# Reading a nanobody's interface with L-rhamnose mutarotase

The target, L-rhamnose mutarotase from Actinomycetota: MERMCFKFEIHSGTEEVYERAHNEIWPEFAEAILEVGYRNYSLFRRGTEIICYCECIPDIATAQTKMKENYSHLVERWNKEMEPLITKMTDNEGNLFTYDLIWHLNVDAEKL

The starting nanobody: QVQLVESGGGLVQAGDSLRLSCAASGRTFIVQVMGWFRQAPGKERERVASIVTWMDSIDYADSVKGRFTISRDNAKRTLYLQMNTLKPEDTAVYYCAANDQGGVWYWGQGTQVTVSS

Predicted structure:
């Protein structure tokens, strides 16, 4: 399992639209997200800043690849809904605003 | 790893259009961002346009907005840059680049674009 954390910006004035789109997420899109291996997919907002956290089973590359290969039609439809809302995904040099996992408190299997 | 090969550069006149292509090969499934960068003589390399591959989020440098269009063809593993209304200040070596999940950048060899007045 791998953990992913990154941020992006939405347009000022689109906060409620963005939040509603996720609260009313298409059931088939939510099922696809889970089927490809995303877990605990979470969005946090402060002003126009969105932080995304999720967990990927078995890893990020596998989940993202499955999503692209098996559900490209859903991804394309969703991205068209999101495009007018999202303003900035990368810095001026093209780097995603990703966060390194620097620490995680493991619950050891020894407790079972 | 990812290999990138640019093509489509050349000498054109101000006001002309040019289309650059970038063929990607290797472990392209690890790529999260693809883009075009350029470097003019005596200047630092700058981003021209980029796309987040899993979200199709596009960013342009202010100097090219409305004139340049980035696009891609996933079936052909090809990234494009359509450059319209070219200006002498667009003269540079243009590089295709890709960023992987670990933040590592892969670069093409570059293709020269020269815009004469």
């Amino acid at each position: 399992m791998e953990r992913m954390c990154f941020k992006f910006e939405i347009h000022s004035g689109t906060e409620e639209v963005y939040e509603r789109a996720h609260n009313e997420i298409w059931p088939e899109f939510a099922e696809a997200i889970l089927e490809v291996g995303y877990r605990n997919y979470s969005l946090f907002r402060r002003g126009t800043e969105i932080i995304c956290y999720c967990e990927c089973i078995p890893d990020i590359a596998t989940a993202q690849t499955k999503m692209k290969e098996n559900y490209s039609h859903l991804v394309e439809r969703w991205n068209k809904e999101m495009e007018p809302l999202i303003t900035k995904m990368t810095d001026n040099e093209g780097n995603l605003f990703t966060y390194d996992l620097i620490w995680h408190l493991n619950v050891d299997a020894e407790k079972l | 790893q990812v290999q990138l090969v640019e093509s489509g550069g050349g000498l054109v006149q101000a006001g002309d259009s040019l289309r650059l292509s970038c063929a990607a090969s290797g472990r392209t499934f690890i790529v999260q961002v693809m883009g075009w960068f350029r470097q003019a003589p005596g200047k630092e390399r700058e981003r021209v346009a980029s796309i987040v591959t899993w979200m199709d989020s596009i960013d342009y440098a202010d100097s090219v907005k409305g004139r340049f269009t980035i696009s891609r063809d996933n079936a052909k593993r090809t990234l494009y840059l359509q450059m319209n209304t070219l200006k002498p200040e667009d003269t540079a070596v243009y590089y295709c680049a890709a960023n992987d999940q670990g933040g590592v950048w892969y670069w093409g060899q570059g293709t020269q674009v020269t815009v004469s007045s």

The site centres on a target loop, Ile86 to Leu96, with Phe6 on a strand and helical residues including Ile60, Ala61, Gln64 and Asn79. Numbering is sequential along each chain, not by an antibody scheme. Below, residues belong to the binder unless labelled as the target's.

Every structure here, and every gain, loss or tie, is a computational estimate rather than a measurement. Each mutant is made from and compared with the working design, the best so far.

## Tyrosine in place of Gln101

Q: Will this swap let the binder engage the target more strongly?

A: Yes, more strongly, by prediction. Glutamine rests against target Ala61 alone. Tyrosine spans target Ile60, Ala61 and Gln64 and hydrogen-bonds to the last, suggesting that a broad ring covers this helix better. The mutant becomes the working design.

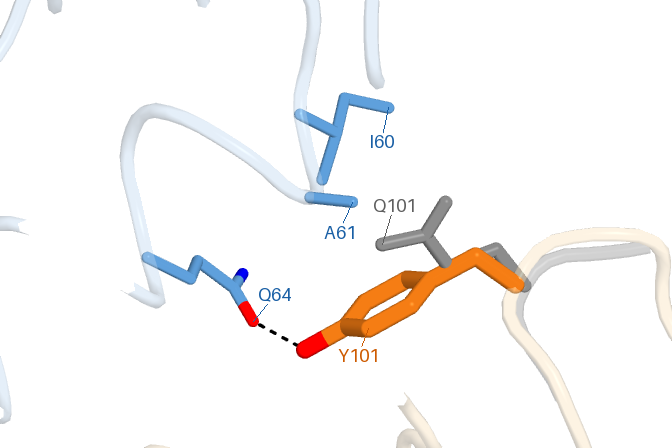
Tyrosine (orange) in place of Gln101 (gray), beside target Ile60, Ala61 and Gln64 (blue). Throughout, dashed lines are the polar contacts of just the one model drawn; some don't hold up in repeat predictions, and the text doesn't count them.

## Histidine in place of Trp105

Q: Is the predicted effect on affinity enhancing, neutral or detrimental?

A: Detrimental. Histidine keeps tryptophan's hydrogen bond to target Asn95 but loses its packing against target Gly94. Glycine leaves the backbone exposed, and the larger ring probably covers it better.

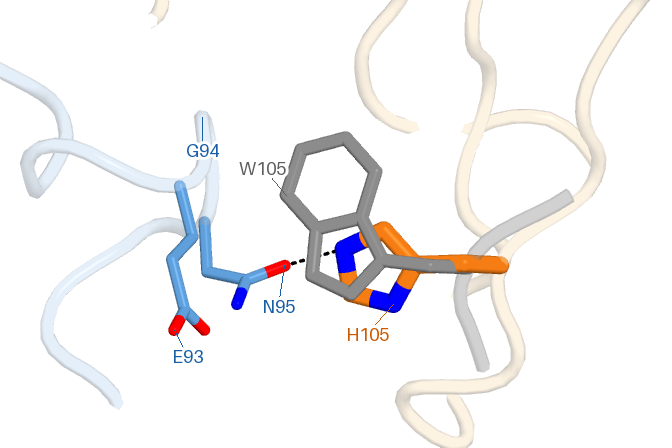
Histidine in place of Trp105, near target Gly94 and Asn95.

## Glutamine in place of Asn99

Q: Does this swap bring stronger binding than the working design's?

A: No; predicted binding is about the same. Asparagine has no steady contact, while the longer glutamine hydrogen-bonds to target Asn95. Losses elsewhere, including Tyr101's bond to target Gln64, may offset that gain. The swap is set aside.

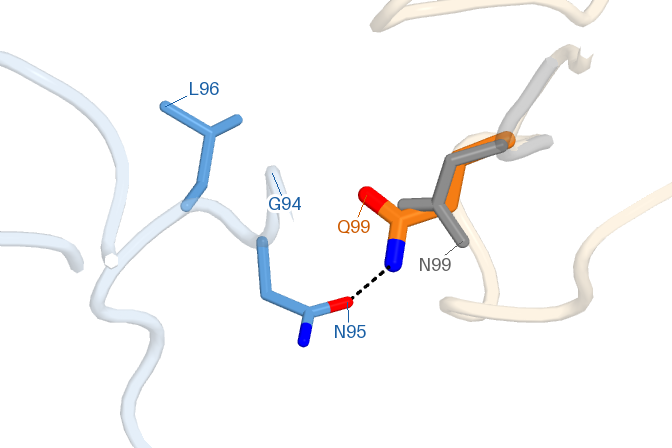
Glutamine in place of Asn99, near target Asn95 and Leu96.

## Threonine in place of Trp105

Q: Will threonine give the binder a firmer hold?

A: No, a far weaker one is predicted, and no reliable pose emerges. Threonine is presumably too short to cover target Gly94 and reach target Asn95 as tryptophan does.

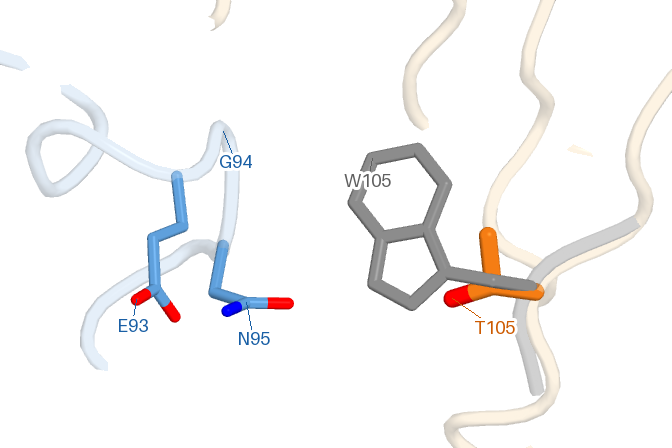
Threonine in place of Trp105, overlaid on the earlier pose near target Gly94 and Asn95.

## Lysine in place of Met55

Q: How would you classify the computed effect on affinity?

A: Strongly detrimental, with no trustworthy pose. Methionine nestles against target Ile86 and Met89 while its backbone hydrogen-bonds to target Asn79. Burying lysine's charge among those nonpolar side chains is probably costly.

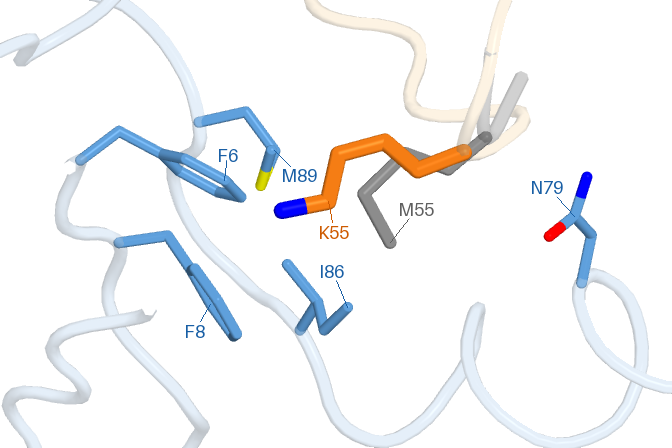
Lysine in place of Met55, overlaid on the earlier pose near target Asn79, Ile86 and Met89.

## Methionine in place of Val33, alanine in place of Ser57

Q: Does this pair strengthen binding?

A: No, predicted binding weakens sharply. Val33 touches target Leu96 and Ser57 touches target Met89, but the mutant cannot be placed reliably. Neither swap can be blamed alone.

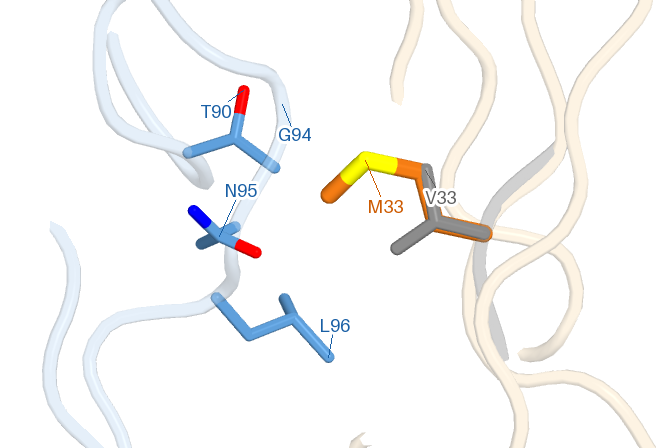
Methionine in place of Val33, overlaid on the earlier pose near target Gly94 and Leu96.

## Alanine in place of Val33

Q: Will alanine let the binder engage more strongly?

A: No, much less strongly in the model, which finds no convincing pose. Trimming valine may remove its contact with target Leu96 or its support for the binder's own loops.

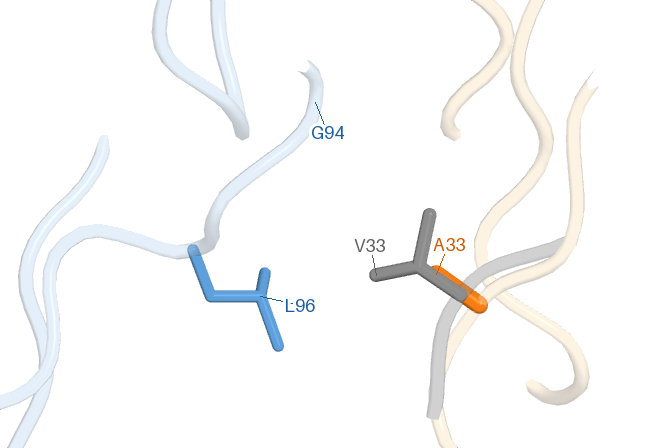
Alanine in place of Val33, overlaid on the earlier pose near target Gly94 and Leu96.

## Tyrosine in place of Ser57, glutamine in place of Asn99

Q: Is this pair enhancing, neutral or detrimental for predicted affinity?

A: Strongly enhancing. Where serine meets only target Met89, tyrosine lies across target Ile86, Lys88, Met89 and Thr90 and hydrogen-bonds to that methionine's backbone. Gln99 again bonds to target Asn95. Since Gln99 alone is neutral, the ring's wider coverage probably drives the gain, though the two may cooperate. Both enter the working design.

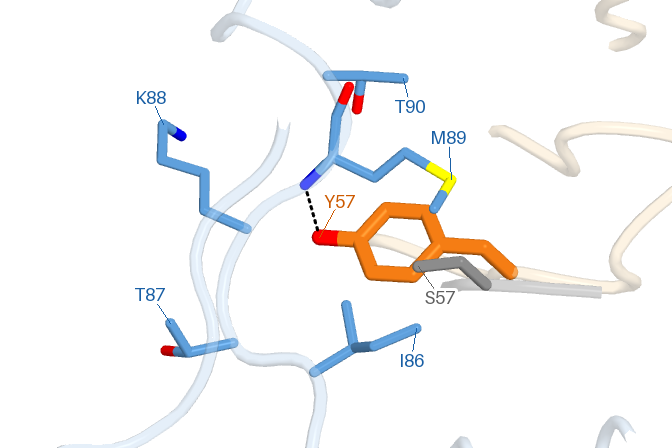
Tyrosine in place of Ser57, along target Ile86 to Thr90.

## Serine in place of Ile30, glutamate in place of Gln32

Q: Does this mutant bind more tightly than the working design?

A: No, computed binding weakens greatly. Serine keeps isoleucine's contact with target Ala61. Glutamate presses on target Leu96, which glutamine only grazes, and hydrogen-bonds to target Gln64. Losses elsewhere, including Trp54's contact with target Gln64, may outweigh these gains; the swaps' separate shares are unknown.

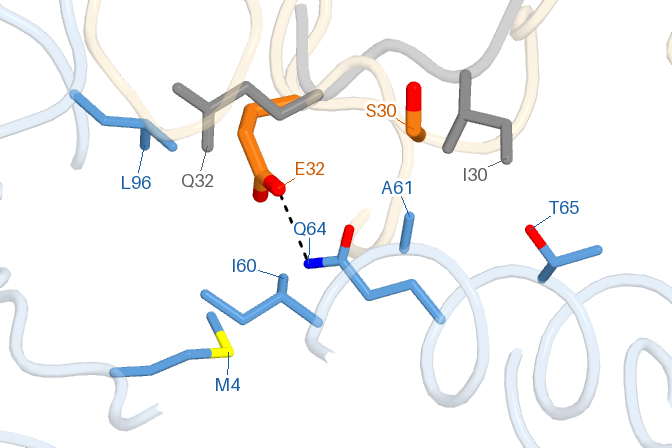
Serine and glutamate in place of Ile30 and Gln32, near target Ala61, Gln64 and Leu96.

## Glutamine in place of Tyr101

Q: Will this swap tighten the binder's grip?

A: No, the predicted grip is far weaker. Glutamine touches target Ile60 and hydrogen-bonds to target Gln64, but loses tyrosine's packing against target Ala61 and Gln64. A hydrogen bond apparently cannot replace the ring's coverage.

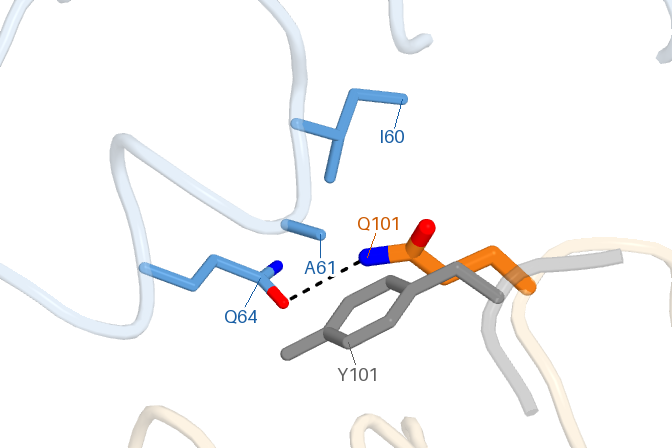
Glutamine in place of Tyr101, beside target Ile60, Ala61 and Gln64.

## Aspartate in place of Phe29, glutamine in place of Tyr101

Q: How would you classify this pair's effect on modelled affinity?

A: Detrimental. Aspartate reaches target Ala61, whereas phenylalanine has no steady contact. Of tyrosine's partners, however, glutamine keeps only target Ile60, a likely source of the loss given the previous mutant.

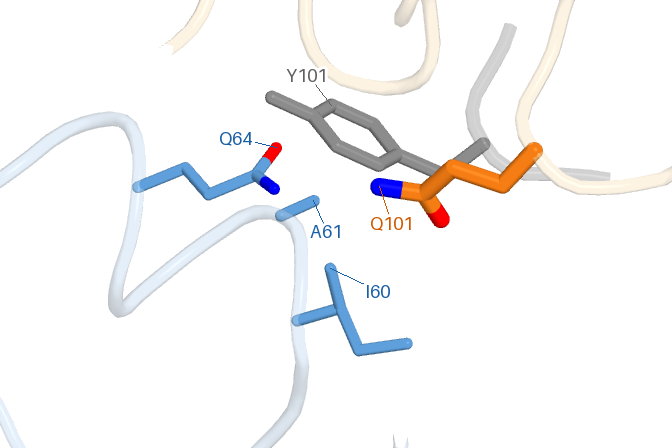
Glutamine in place of Tyr101, facing target Ile60, Ala61 and Gln64.

## Aspartate in place of Phe29

Q: Does this swap alone bring stronger binding?

A: No, predicted binding weakens. Aspartate only brushes target Ala61 and Thr65, and phenylalanine has no steady contact to lose, so the local contacts do not explain the drop.

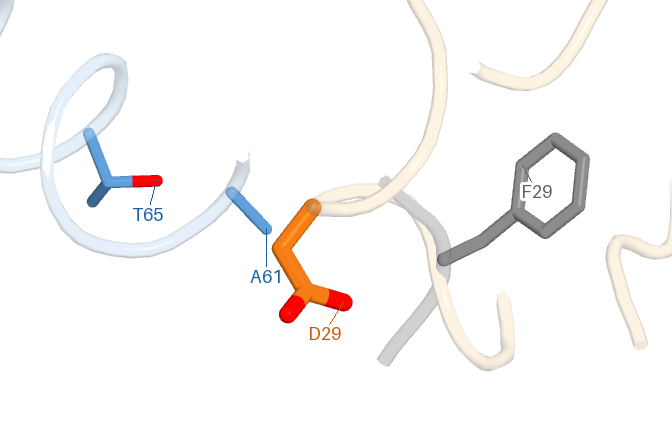
Aspartate in place of Phe29, near target Ala61 and Thr65, with the old binder overlaid on the new pose.

## Phenylalanine in place of Trp54, glutamine in place of Tyr101

Q: Will these swaps let the binder engage more strongly?

A: No, less strongly, by prediction. Phenylalanine keeps tryptophan's contacts with target Phe6 and Leu96 but trades target Gln64 for target Met4. Gln101 again holds only target Ile60, so the smaller ring at 54 need not be responsible.

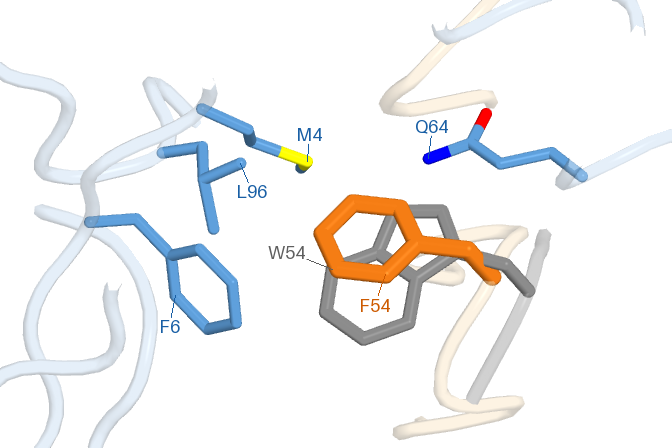
Phenylalanine in place of Trp54, near target Met4, Phe6, Gln64 and Leu96.

## Glutamine in place of Tyr57

Q: Is the expected effect on affinity enhancing, neutral or detrimental?

A: Detrimental. Glutamine still meets target Ile86 and Met89 but loses target Lys88, Thr90 and the backbone hydrogen bond. With Gln99 unchanged, this supports a contribution from tyrosine itself.

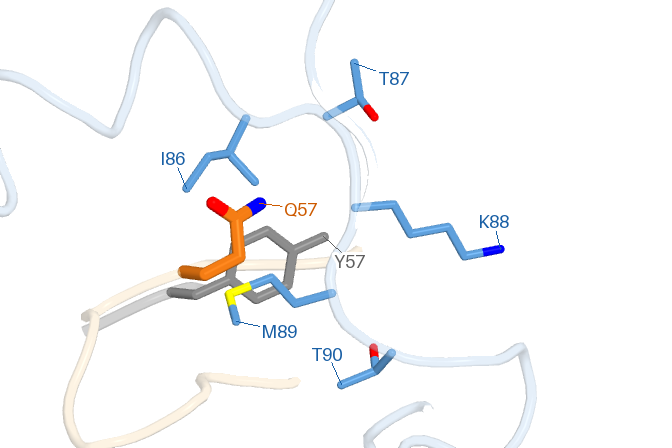
Glutamine in place of Tyr57, along target Ile86 to Thr90.

## Lysine in place of Ile30

Q: Does lysine strengthen binding?

A: No, modelled binding falls steeply. Isoleucine sits against target Ala61, which lysine merely skims. A flexible, charged side chain probably suits this small nonpolar spot poorly.

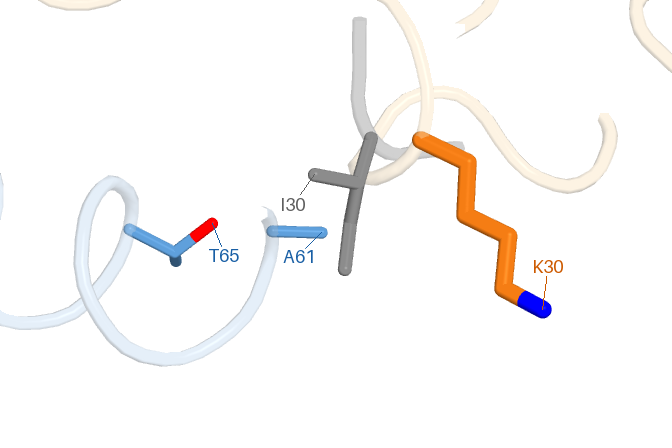
Lysine in place of Ile30, near target Ala61 and Thr65.

## Aspartate in place of Phe29, phenylalanine in place of Trp54

Q: Will this mutant hold the target more strongly?

A: No, about as strongly, by prediction. Asp29 gains contact with target Ala61. Phe54 keeps tryptophan's partners, target Phe6, Gln64 and Leu96, and adds target Met4, perhaps offsetting aspartate's cost. Neither swap is kept.

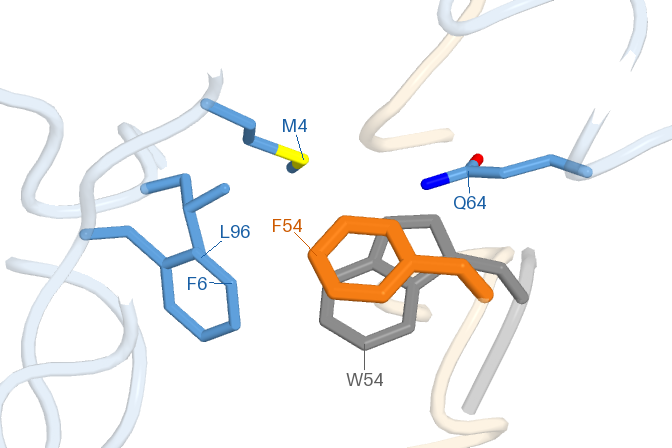
Phenylalanine in place of Trp54, beside target Met4, Phe6, Gln64 and Leu96.

## Aspartate in place of Phe29, threonine in place of Ile58

Q: How would you classify the predicted effect on affinity?

A: Neutral. Aspartate again reaches target Ala61, while neither residue at 58 steadily touches the target. The contacts leave unclear why the pair fares better than aspartate alone. The working design stands.

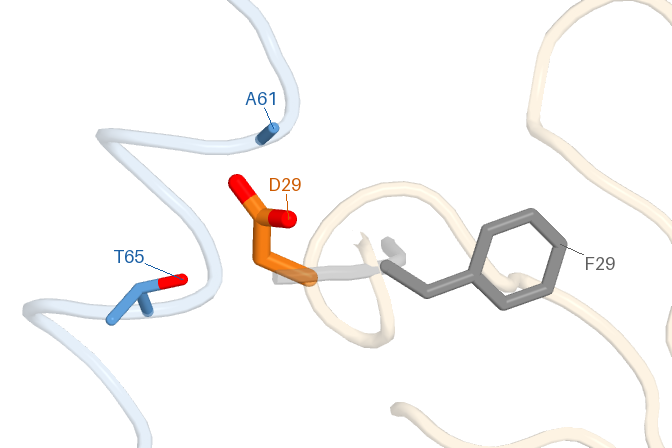
Aspartate in place of Phe29, near target Ala61 and Thr65, with the old binder overlaid on the new pose.

## Leucine in place of Val33

Q: Does leucine bring stronger binding than the working design's?

A: No, computed binding weakens. Valine now only grazes target Gly94, whereas leucine presses against target Gly94 and Asn95. Meanwhile Val52 loses target Met89 and Tyr57 loses target Ile86, suggesting that the added bulk shifts the fit along the loop.

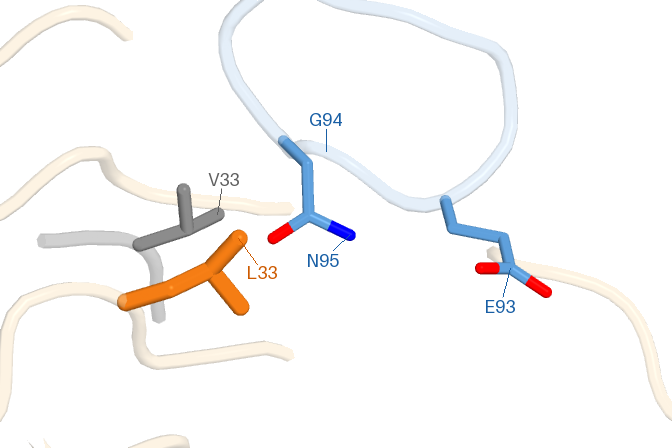
Leucine in place of Val33, near target Gly94 and Asn95.

## What this target wants

The best design carries tyrosine in place of Ser57, glutamine in place of Asn99 and tyrosine in place of Gln101. It is predicted to bind far better than the start, with moderate confidence in the modelled interface.

Its sequence: QVQLVESGGGLVQAGDSLRLSCAASGRTFIVQVMGWFRQAPGKERERVASIVTWMDYIDYADSVKGRFTISRDNAKRTLYLQMNTLKPEDTAVYYCAAQDYGGVWYWGQGTQVTVSS

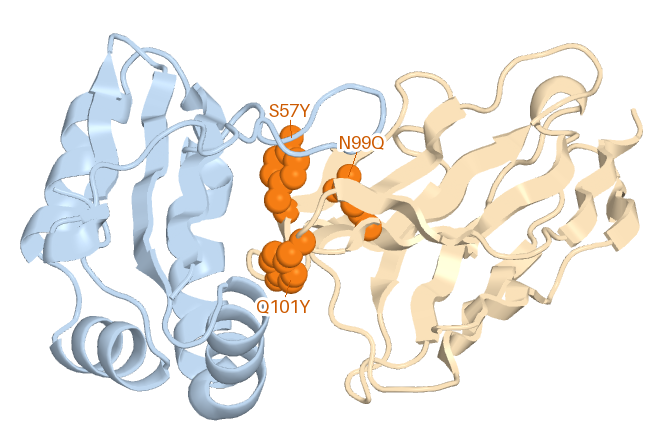
The final complex, target pale blue and binder pale orange, with Tyr57, Gln99 and Tyr101 as orange spheres.

The predictions favor broad aromatic side chains at three positions: Tyr57 along the target loop around Met89, Tyr101 across the target helix at Ile60, Ala61 and Gln64, and Trp105 over target Gly94 and Asn95. They also favor nonpolar Met55 against target Met82, Ile86 and Met89, Ile30 against target Ala61, and a valine-sized residue at 33. Position 54 appears to accept tryptophan or phenylalanine, though phenylalanine is never tested alone. Gln99 adds a hydrogen bond with no clear benefit by itself.

They disfavor lysine at 30 or 55, smaller side chains at 57, 101 or 105, shrinking or enlarging Val33, aspartate alone at 29, and Ser30 paired with Glu32. Across this site, well-fitted packing appears to count for more than an extra hydrogen bond.